Client: The site I want to bind, on a phage baseplate plug family protein from Pseudacidovorax, mixes two kinds of chemistry. Its strands carry several hydrophobic side chains, while its loops are polar and bear charges of both signs. How does one antibody Fv accommodate both?

The target is: MIQTIPLLAIANQKLSVTLNGQDVDLAFRQLTTGLYADISLGGKAIAVGTACLDRVKLVRHKYLGLKGDLYFVDTQGKEDPQHTGLGARWTLVYDLEA

The starting design is: VH: QVQLQQSGPELVKPGASVKISCKASGYTFTSYNMSWVKQRPGEGPEWIGRIYPGTGITSSTGKFKDKATLTADKSSNTAYIHLSSLTSEDSAVYFCARENVVDGRTYWGQGTTLTVSS VL: DIQMTQSPASLSASVGEAVTITCRLSENILSFFAWYQQKQGKSPQLLVYRASNLAEGVPSRFSGSGSGTQFSLKINSLQPEDFGTYYCQHLWYPPSTFGGGTKLEIK

Backbone model:
Amino acid sequence: MIQTIPLLAIANQKLSVTLNGQDVDLAFRQLTTGLYADISLGGKAIAVGTACLDRVKLVRHKYLGLKGDLYFVDTQGKEDPQHTGLGARWTLVYDLEA
Amino acid sequence: QVQLQQSGPELVKPGASVKISCKASGYTFTSYNMSWVKQRPGEGPEWIGRIYPGTGITSSTGKFKDKATLTADKSSNTAYIHLSSLTSEDSAVYFCARENVVDGRTYWGQGTTLTVSS
Amino acid sequence: DIQMTQSPASLSASVGEAVTITCRLSENILSFFAWYQQKQGKSPQLLVYRASNLAEGVPSRFSGSGSGTQFSLKINSLQPEDFGTYYCQHLWYPPSTFGGGTKLEIK
């Protein structure tokens, strides 16, 4: 199962979503070196300052408690996400089977 | 209903250029990638590249970088592939296909036969 | 580029039999994978998208499975109209490579 998480094309944003019954908080920040994410599950941080890279899982470790994982997909190539293309070129995906 | 209508067959001489069109209808043309695929007789499909009409951004294989140029005309909902310096190896059927990387569904044109012959 | 190996290259089977076609990839592409049927002189027709979802109008005797680096297409009860060539394609990152094909003949 794959679910798309809508994002705005802005440099900083925070959102809360429910993913497969899991309450997840996401924050994204654009820095000069790339896009970075903070992720919390049920109020507990599970990724802090993680670089968002094309097709690279954001949490990566099942012992952190998240079922599935999150990753960006460059729908037009193989480049890492930038804020100007969030929600369009770079799509944030929740993948239960990841 | 998504439809992709390609231009008709082309018979051209070696060294010439050709432009094949793919007119889209039944969806928002600027919101989906359009890819191009080459298929020579008796062979499998070969992905050439794609264009995102909303921005004009293209991605193509190195093999086709100097052979094929992809463009899109948003006012006519038409994608184009321009093939240059034609040889007999360019003789094939060329397909356009609408892609969505995440959704995974594809829709195909009817194909355009290109014959390069002296 | 992601390499794809589709097998078998050709297959002969009787009406009512089940067949399986397999694609192996050089990289993990999760579930971004498609199967096509192509009749001679026609465009490829989408059978399966995202590894296991049947395209609209595709009979339930077709099924797709797999994830990661290996994917299979199964036809449980072959019908005469299932003649043709079958191709796999990944839709992970460019180039969106196709498999070499499997020619299915009924005998």
């Amino acid at each position: 199962m794959i679910q798309t998480i809508p994002l705005l094309a802005i440099a900083n944003q925070k959102l809360s979503v429910t993913l497969n019954g899991q309450d997840v908080d996401l924050a994204f920040r654009q820095l000069t070196t790339g896009l970075y994410a903070d992720i919390s599950l049920g109020g507990k941080a599970i990724a802090v300052g993680t670089a968002c890279l094309d097709r690279v899982k954001l949490v990566r470790h099942k012992y952190l408690g998240l079922k599935g994982d999150l990753y960006f997909v460059d729908t037009q190539g193989k480049e890492d996400p930038q804020h100007t293309g969030l929600g369009a070129r770079w799509t944030l995906v929740y993948d239960l089977e990841a | 209903q998504v439809q992709l209508q390609q231009s008709g067959p082309e018979l051209v001489k070696p060294g010439a250029s050709v432009k094949i069109s793919c007119k889209a209808s039944g969806y928002t043309f600027t919101s989906y990638n359009m890819s191009w695929v080459k298929q020579r007789p008796g062979e499998g499909p070969e992905w050439i590249g794609r264009i995102y009409p909303g921005t004009g951004i293209t991605s193509s294989t190195g093999k086709f970088k100097d052979k094929a140029t992809l463009t899109a005309d948003k006012s006519s909902n038409t994608a184009y592939i321009h093939l240059s310096s034609l040889t007999s190896e360019d003789s094939a059927v060329y397909f356009c296909a609408r892609e969505n990387v995440v959704d995974g569904r594809t829709y195909w044109g009817q194909g355009t036969t290109l014959t390069v012959s002296s | 580029d992601i390499q794809m190996t589709q097998s078998p290259a050709s297959l002969s089977a009787s009406v009512g039999e089940a067949v399986t076609i397999t694609c192996r990839l050089s990289e993990n592409i999760l579930s971004f994978f498609a199967w096509y049927q192509q009749k001679q002189g026609k465009s490829p027709q989408l059978l399966v998208y995202r590894a296991s979802n049947l395209a609209e109008g595709v009979p339930s005797r077709f099924s797709g499975s797999g994830s990661g680096t290996q994917f299979s297409l199964k036809i449980n009860s072959l019908q005469p109209e299932d003649f043709g060539t079958y191709y796999c394609q990944h839709l992970w990152y460019p180039p969106s490579t196709f498999g070499g094909g499997t020619k299915l003949e009924i005998k």

Consultant: We can compare each mutant with the best design so far, numbering residues sequentially along each chain rather than by an antibody scheme. Every structure and effect I describe is computed, not measured.

Client: Is the binder improved by heavy-chain V102I + light-chain S31R?

Consultant: It appears so, by a large predicted margin, and both changes carry forward. In CDR-H3, Val102 touches target Thr91 and Val93, whereas the larger isoleucine lies against Val73, Thr75 and Val93. In CDR-L1, Ser31 has no steady partner, but arginine forms a salt bridge with target Glu97. Heavy-chain Ile57 also meets target Gln76. Fuller packing and charge pairing may both help, though this mutant cannot separate them.

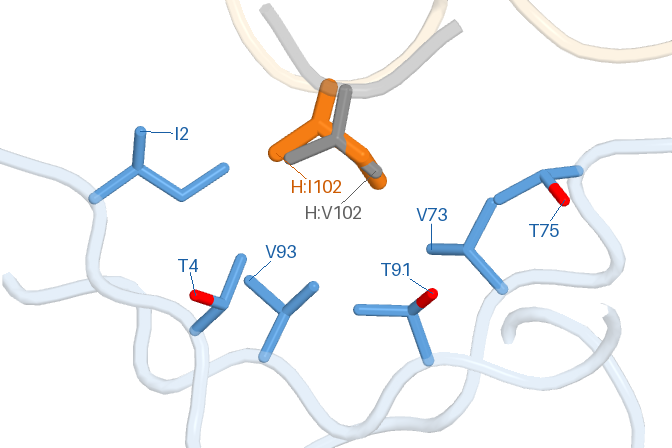
Heavy-chain V102I, with the old side chain gray, the new one orange and target residues blue, including Val73, Thr75, Thr91 and Val93. Here and below, any dashes link polar atoms that lie close in one sampled model; only those that persist from model to model count as bonds in the text.

Client: Would you expect light-chain R50H to destabilise the complex?

Consultant: Yes, the prediction is much worse, so arginine stays. Either residue at this CDR-L2 position rests against target Ile2, so the contacts don't explain the loss. Histidine is shorter and mostly neutral, which might matter near the target's acidic Asp95 and Glu97.

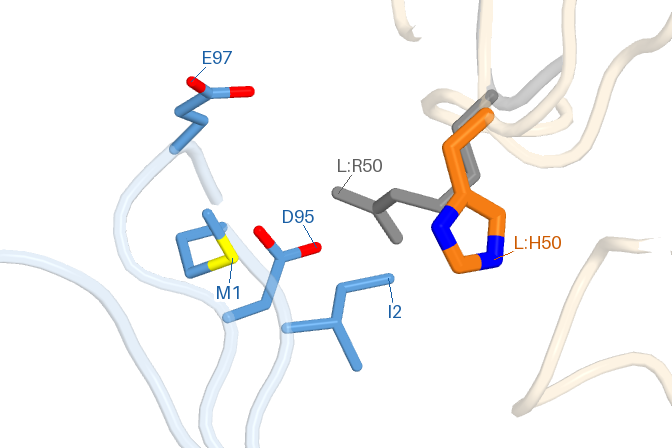
Light-chain R50H with target Met1, Ile2, Asp95 and Glu97.

Client: How does binding shift, if at all, with light-chain W92D?

Consultant: Predicted binding shifts sharply downward. Trp92 in CDR-L3 lies against target Arg55 and Tyr71, and its backbone hydrogen-bonds to that arginine. Aspartate keeps the bond and adds a salt bridge, but gives up the packing. Among other rearrangements, heavy-chain Asn33 and Thr55 lose their hydrogen bonds to the target. A charge pair seems a poor substitute for the broad ring.

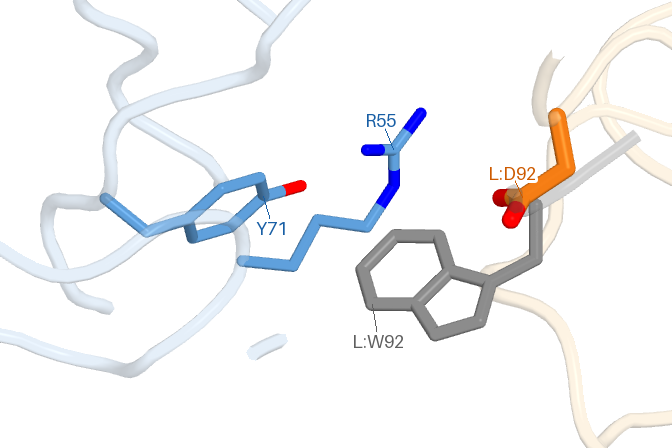
Light-chain W92D with target Arg55 and Tyr71.

Client: Does light-chain Y93Q improve the binder?

Consultant: It appears to: predicted binding improves, making this the best design so far. Glutamine touches target Arg55 and Lys78, as tyrosine does, while neighbouring light-chain Pro94 gains a hydrogen bond from its backbone to that lysine. Perhaps the slimmer side chain lets CDR-L3 settle more comfortably.

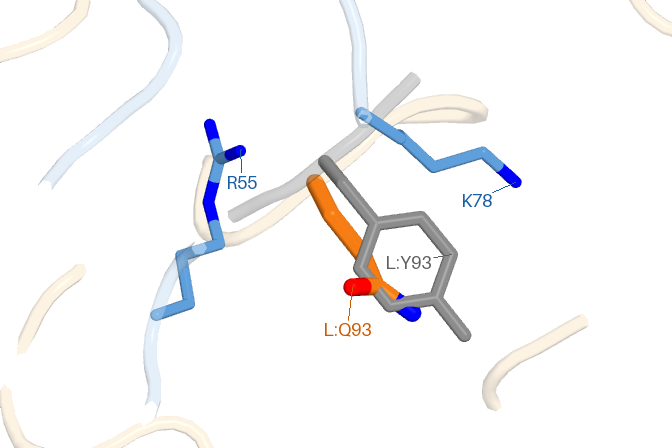
Light-chain Y93Q with target Arg55 and Lys78.

Client: Would light-chain P94V destabilise the complex?

Consultant: Yes, it is expected to be far less stable. Pro94 both packs against target Lys78 and bonds to it through the backbone, but valine only grazes it. Light-chain Gln93 also loses target Arg55, and heavy-chain Val101 loses target Thr75. Proline restricts its own backbone, so it plausibly holds CDR-L3 in a useful shape.

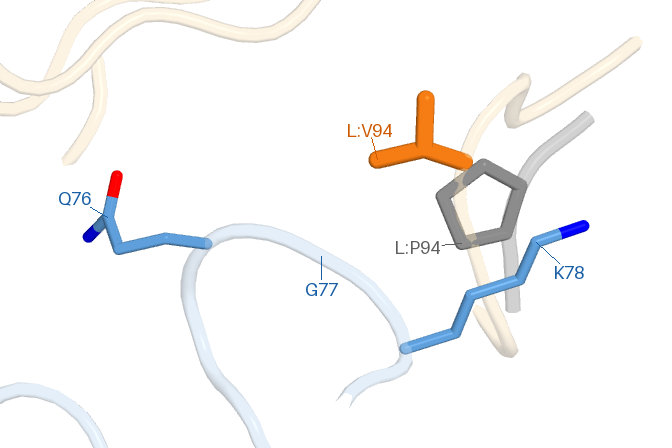
Light-chain P94V with target Gln76, Gly77 and Lys78.

Client: Can you tell me how binding responds to heavy-chain N33Q + Y52F?

Consultant: It falls steeply in the prediction. Asn33 in CDR-H1 hydrogen-bonds to the backbone of target Thr75, a residue the longer glutamine hardly contacts. In CDR-H2, Phe52 keeps tyrosine's contact with target Gln76 and adds Thr75. Heavy-chain Arg50 gains a bond to the Gln76 backbone, but heavy-chain Thr55 and Ile57 let go of that residue. Either change could be responsible.

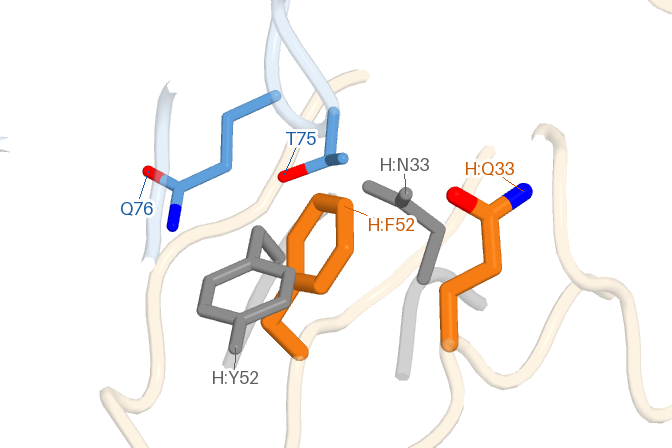
Heavy-chain N33Q + Y52F with target Thr75 and Gln76.

Client: Is the design improved by heavy-chain I57V + I102V?

Consultant: It appears not; modelled binding worsens greatly. Each side chain loses one carbon. Ile57 in CDR-H2 leans on target Gln76, which valine scarcely reaches. Ile102 covers target Val73, Thr75 and Thr91 in the best design so far, while valine meets only Val93. The extra reach seems useful, although I cannot divide the loss between the two positions.

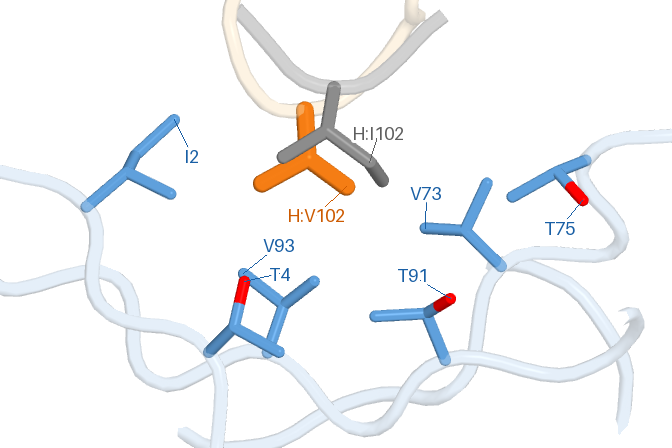
Heavy-chain I102V with target residues including Val73, Thr75, Thr91 and Val93.

Client: Do you expect heavy-chain Y52L to make the complex less stable?

Consultant: Yes, the complex is predicted to be destabilised. Leucine touches target Gln76 just as tyrosine does, and light-chain Pro94 picks up target Gly77. However, heavy-chain Thr55 and Ile57 lose Gln76, and heavy-chain Val101 loses target Thr75. The cost may lie in how the surrounding residues sit.

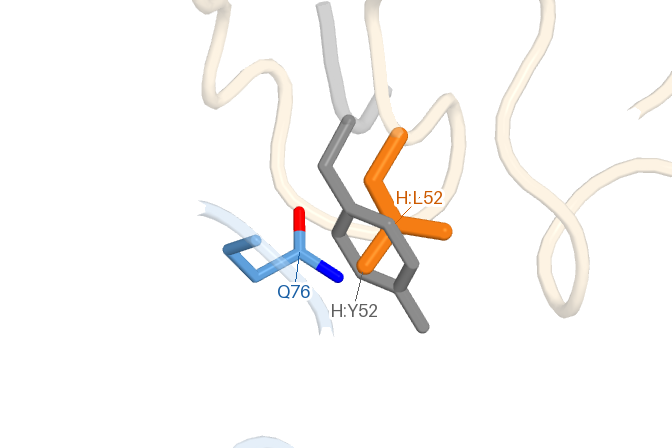
Heavy-chain Y52L with target Gln76.

Client: Which way, if either, does binding move with light-chain R31Y?

Consultant: Far downward, by the computation. Arg31 lies against target Glu97, whereas tyrosine turns to target Ile2 and Asp95, hydrogen-bonding to the latter. Meanwhile, light-chain Phe32 and Arg50 lose target Tyr71 and Ile2 respectively, and heavy-chain Ile102 loses target Thr75. The new contacts apparently cannot repay the missing positive charge and the disturbed neighbours.

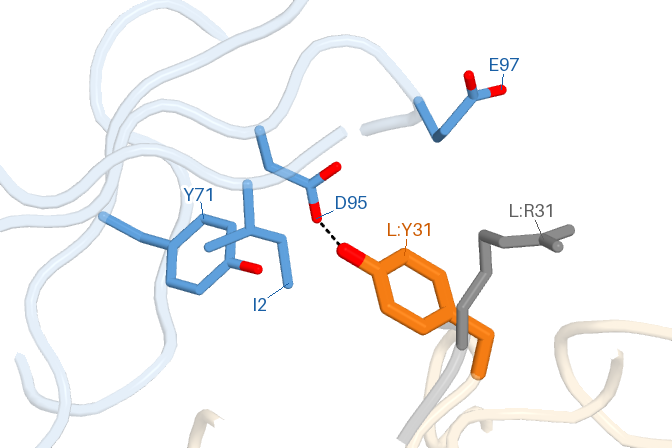
Light-chain R31Y with target Ile2, Tyr71, Asp95 and Glu97.

Client: Does heavy-chain Y52K make a better binder?

Consultant: The prediction says so, and lysine joins the best design so far. Like tyrosine, it rests on target Gln76, but now heavy-chain Asn33 hydrogen-bonds to that residue and heavy-chain Arg50 to its backbone. That arginine also ends a close, presumably repulsive approach to target Arg55, and light-chain Pro94 meets target Gly77. These gains seem to outweigh losing the heavy-chain Thr55 bond to Gln76 and the heavy-chain Ile102 contact with target Thr75.

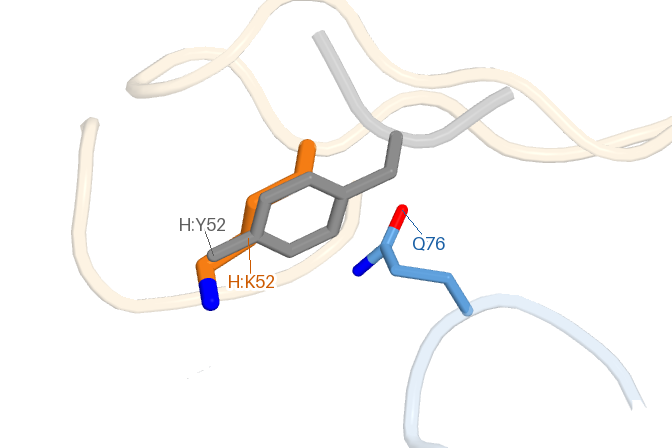
Heavy-chain Y52K with target Gln76.

Client: Would you expect heavy-chain K52Q to destabilise the complex?

Consultant: Yes, the computed loss is large. Glutamine keeps the packing against target Gln76 and even adds a hydrogen bond to it. Yet heavy-chain Arg50 loses its bond to the Gln76 backbone, and heavy-chain Ile102 leaves target Thr91. A local gain can evidently come with a poorer arrangement overall.

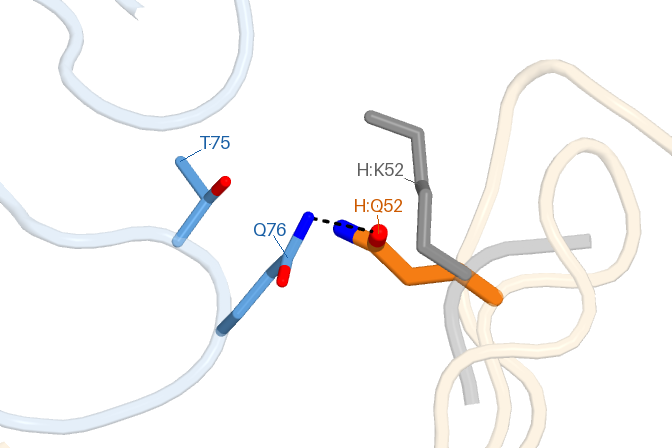
Heavy-chain K52Q with target Thr75 and Gln76.

Client: How does binding shift, if at all, with light-chain F32G + Q93Y?

Consultant: It is predicted to drop a long way. Glycine removes the CDR-L1 ring that lies against target Tyr71. Tyrosine at 93 keeps glutamine's contact with target Lys78 but not Arg55. Heavy-chain Asn33 and Arg50 also lose their hydrogen bonds to the target. Tyrosine has already fared worse than glutamine here, so the missing phenylalanine cannot be given all the blame.

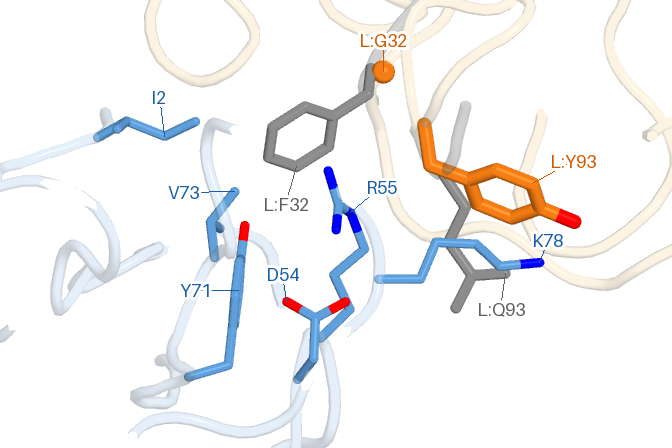
Light-chain F32G + Q93Y with target residues including Arg55, Tyr71 and Lys78.

Client: Is the binder improved by heavy-chain I102Y?

Consultant: It appears not; the prediction is far worse. Ile102 nestles among target Ile2, Val73, Thr91 and Val93. With tyrosine, no reliable binding arrangement emerges, so there are no new contacts to interpret. My guess is that a long, rigid ring with a polar tip fits this patch badly.

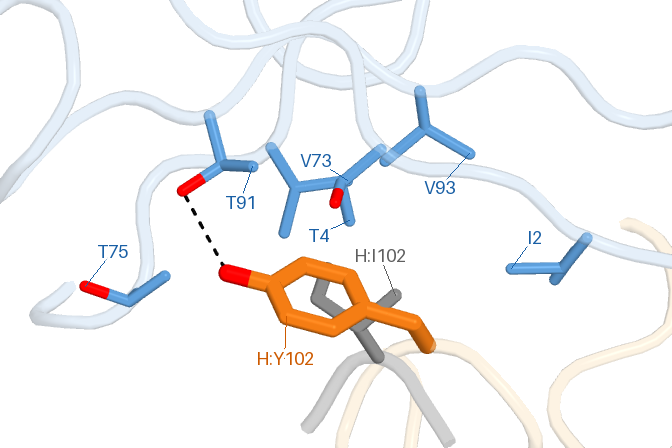
Heavy-chain I102Y with target residues including Ile2, Val73, Thr91 and Val93.

Client: Is heavy-chain N33Y likely to destabilise the complex?

Consultant: Yes, modelled stability falls greatly. Asn33 hydrogen-bonds to both target Gln76 and the backbone of Thr75, and tyrosine keeps only the latter bond. Heavy-chain Arg50 loses its bond too, while light-chain Gln93 and Pro94 lose target Arg55 and Gly77 respectively. Together with the earlier mutant carrying glutamine here, this suggests that a short amide suits the space.

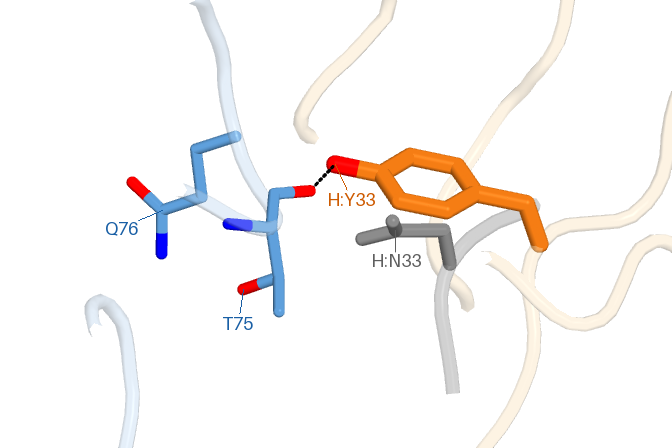
Heavy-chain N33Y with target Thr75 and Gln76.

Client: What happens to binding with heavy-chain K52M?

Consultant: Predicted binding shifts strongly downward. Methionine is long and flexible like lysine and still touches target Gln76, but heavy-chain Asn33, Arg50 and Ile57 all lose their hold on that residue. Since every side chain tried at 52 contacts Gln76, lysine's advantage may come from its charged tip and the way its neighbours arrange themselves.

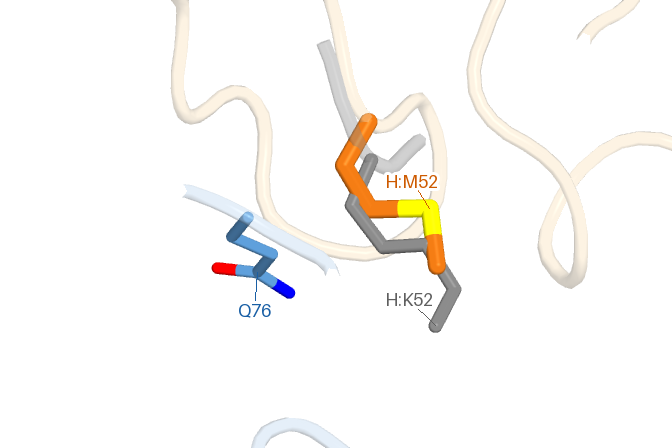
Heavy-chain K52M with target Gln76.

Client: Does light-chain Q93G improve the design?

Consultant: It appears not; predicted binding stays about the same, and glutamine is retained. Glycine gives up most of the contact with target Arg55 and Lys78, while heavy-chain Ile102 gains target Thr75 and light-chain Phe32 gains target Val73. Those gains may compensate, or glutamine's earlier benefit may owe more to removing tyrosine than to adding an amide.

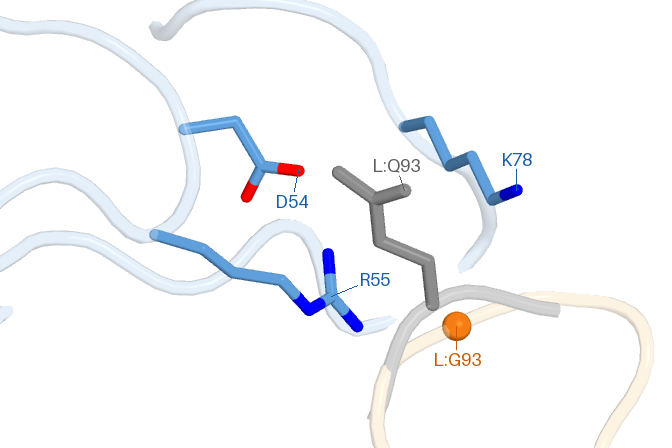
Light-chain Q93G with target Asp54, Arg55 and Lys78.

Client: Would light-chain R31L destabilise the complex?

Consultant: Yes, severely, according to the prediction. Leucine touches target Glu97 as arginine does, so the contacts alone offer no explanation. Both uncharged replacements, leucine and tyrosine, fare badly, which suggests that positive charge matters beside this glutamate, even though arginine's salt bridge does not appear in every structure.

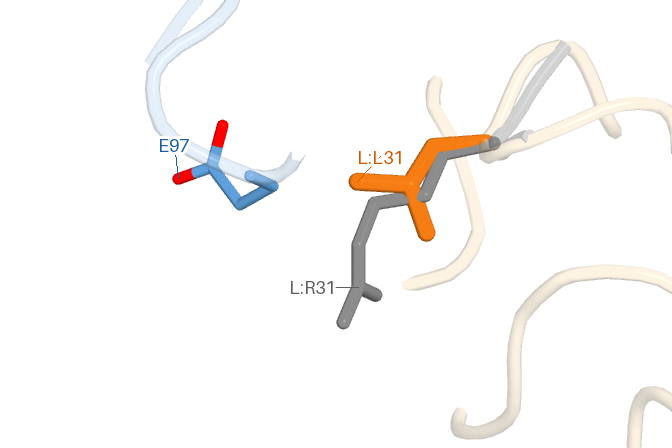
Light-chain R31L with target Glu97.

Client: Could you tell me how binding shifts, if at all, with heavy-chain I102H + light-chain F32Y?

Consultant: It is expected to weaken greatly. Histidine keeps target Thr91 and adds Thr4, but abandons isoleucine's hydrophobic partners Ile2, Val73 and Val93. Tyr32 adds a hydrogen bond to the existing packing against target Tyr71. Heavy-chain Asn33 and Arg50 lose their bonds to target Gln76, and that arginine again approaches target Arg55. I suspect the polar histidine, but neither change is isolated.

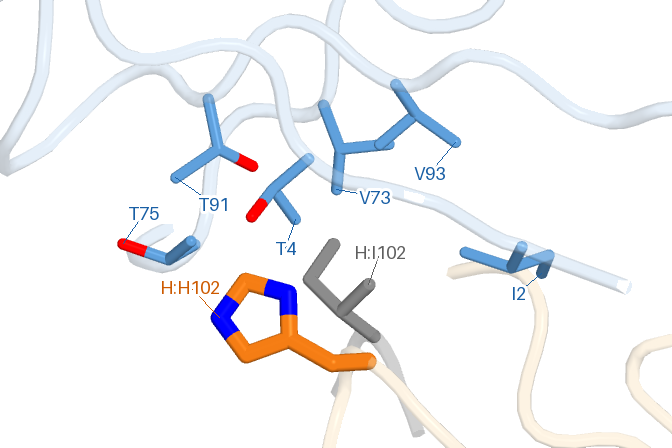
Heavy-chain I102H with target residues including Ile2, Thr4, Val73, Thr91 and Val93.

Client: Which design comes out best overall?

Consultant: The one with heavy-chain Y52K + V102I and light-chain S31R + Y93Q. It is predicted to bind far better than the start, and its interface is modelled with confidence.

Its sequence is: VH: QVQLQQSGPELVKPGASVKISCKASGYTFTSYNMSWVKQRPGEGPEWIGRIKPGTGITSSTGKFKDKATLTADKSSNTAYIHLSSLTSEDSAVYFCARENVIDGRTYWGQGTTLTVSS VL: DIQMTQSPASLSASVGEAVTITCRLSENILRFFAWYQQKQGKSPQLLVYRASNLAEGVPSRFSGSGSGTQFSLKINSLQPEDFGTYYCQHLWQPPSTFGGGTKLEIK

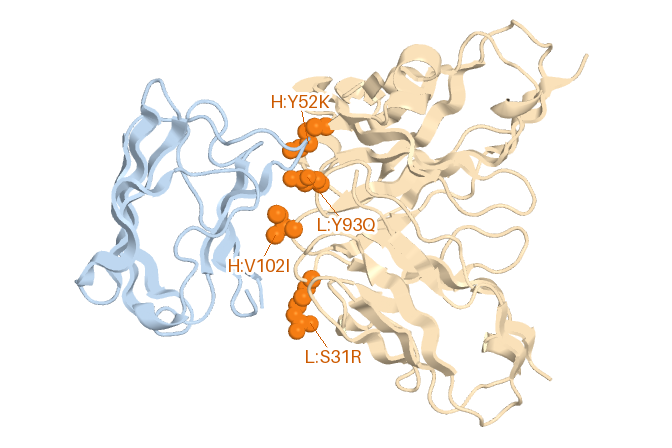
The whole final complex, with the target pale blue, the binder pale orange and the side chains that differ from the start as orange spheres.

Client: So what does this target want from a binder?

Consultant: On the strands, the predictions favor well-sized hydrophobic contacts: isoleucine at heavy-chain 102 against target Ile2, Val73, Thr91 and Val93, with light-chain Leu30 and Phe32 against target Tyr71.

Around target Thr75 and Gln76, they favor a polar network. Heavy-chain Asn33, Arg50 and Ser59 supply hydrogen bonds, mostly to the target backbone, while heavy-chain Lys52 and Ile57 pack against Gln76.

In the light chain, they favor arginine at 31 beside target Glu97, arginine at 50 beside target Ile2, tryptophan at 92 against target Arg55, and proline at 94 by target Gly77. Position 93 does about equally well with glutamine or glycine, and less well with tyrosine.

They argue against tyrosine at heavy-chain 33 or 102, and against removing the positive charge at heavy-chain 52 or light-chain 31 and 50. They also discourage adding a hydrogen bond or salt bridge at the cost of existing packing or the bonds that neighbouring residues make.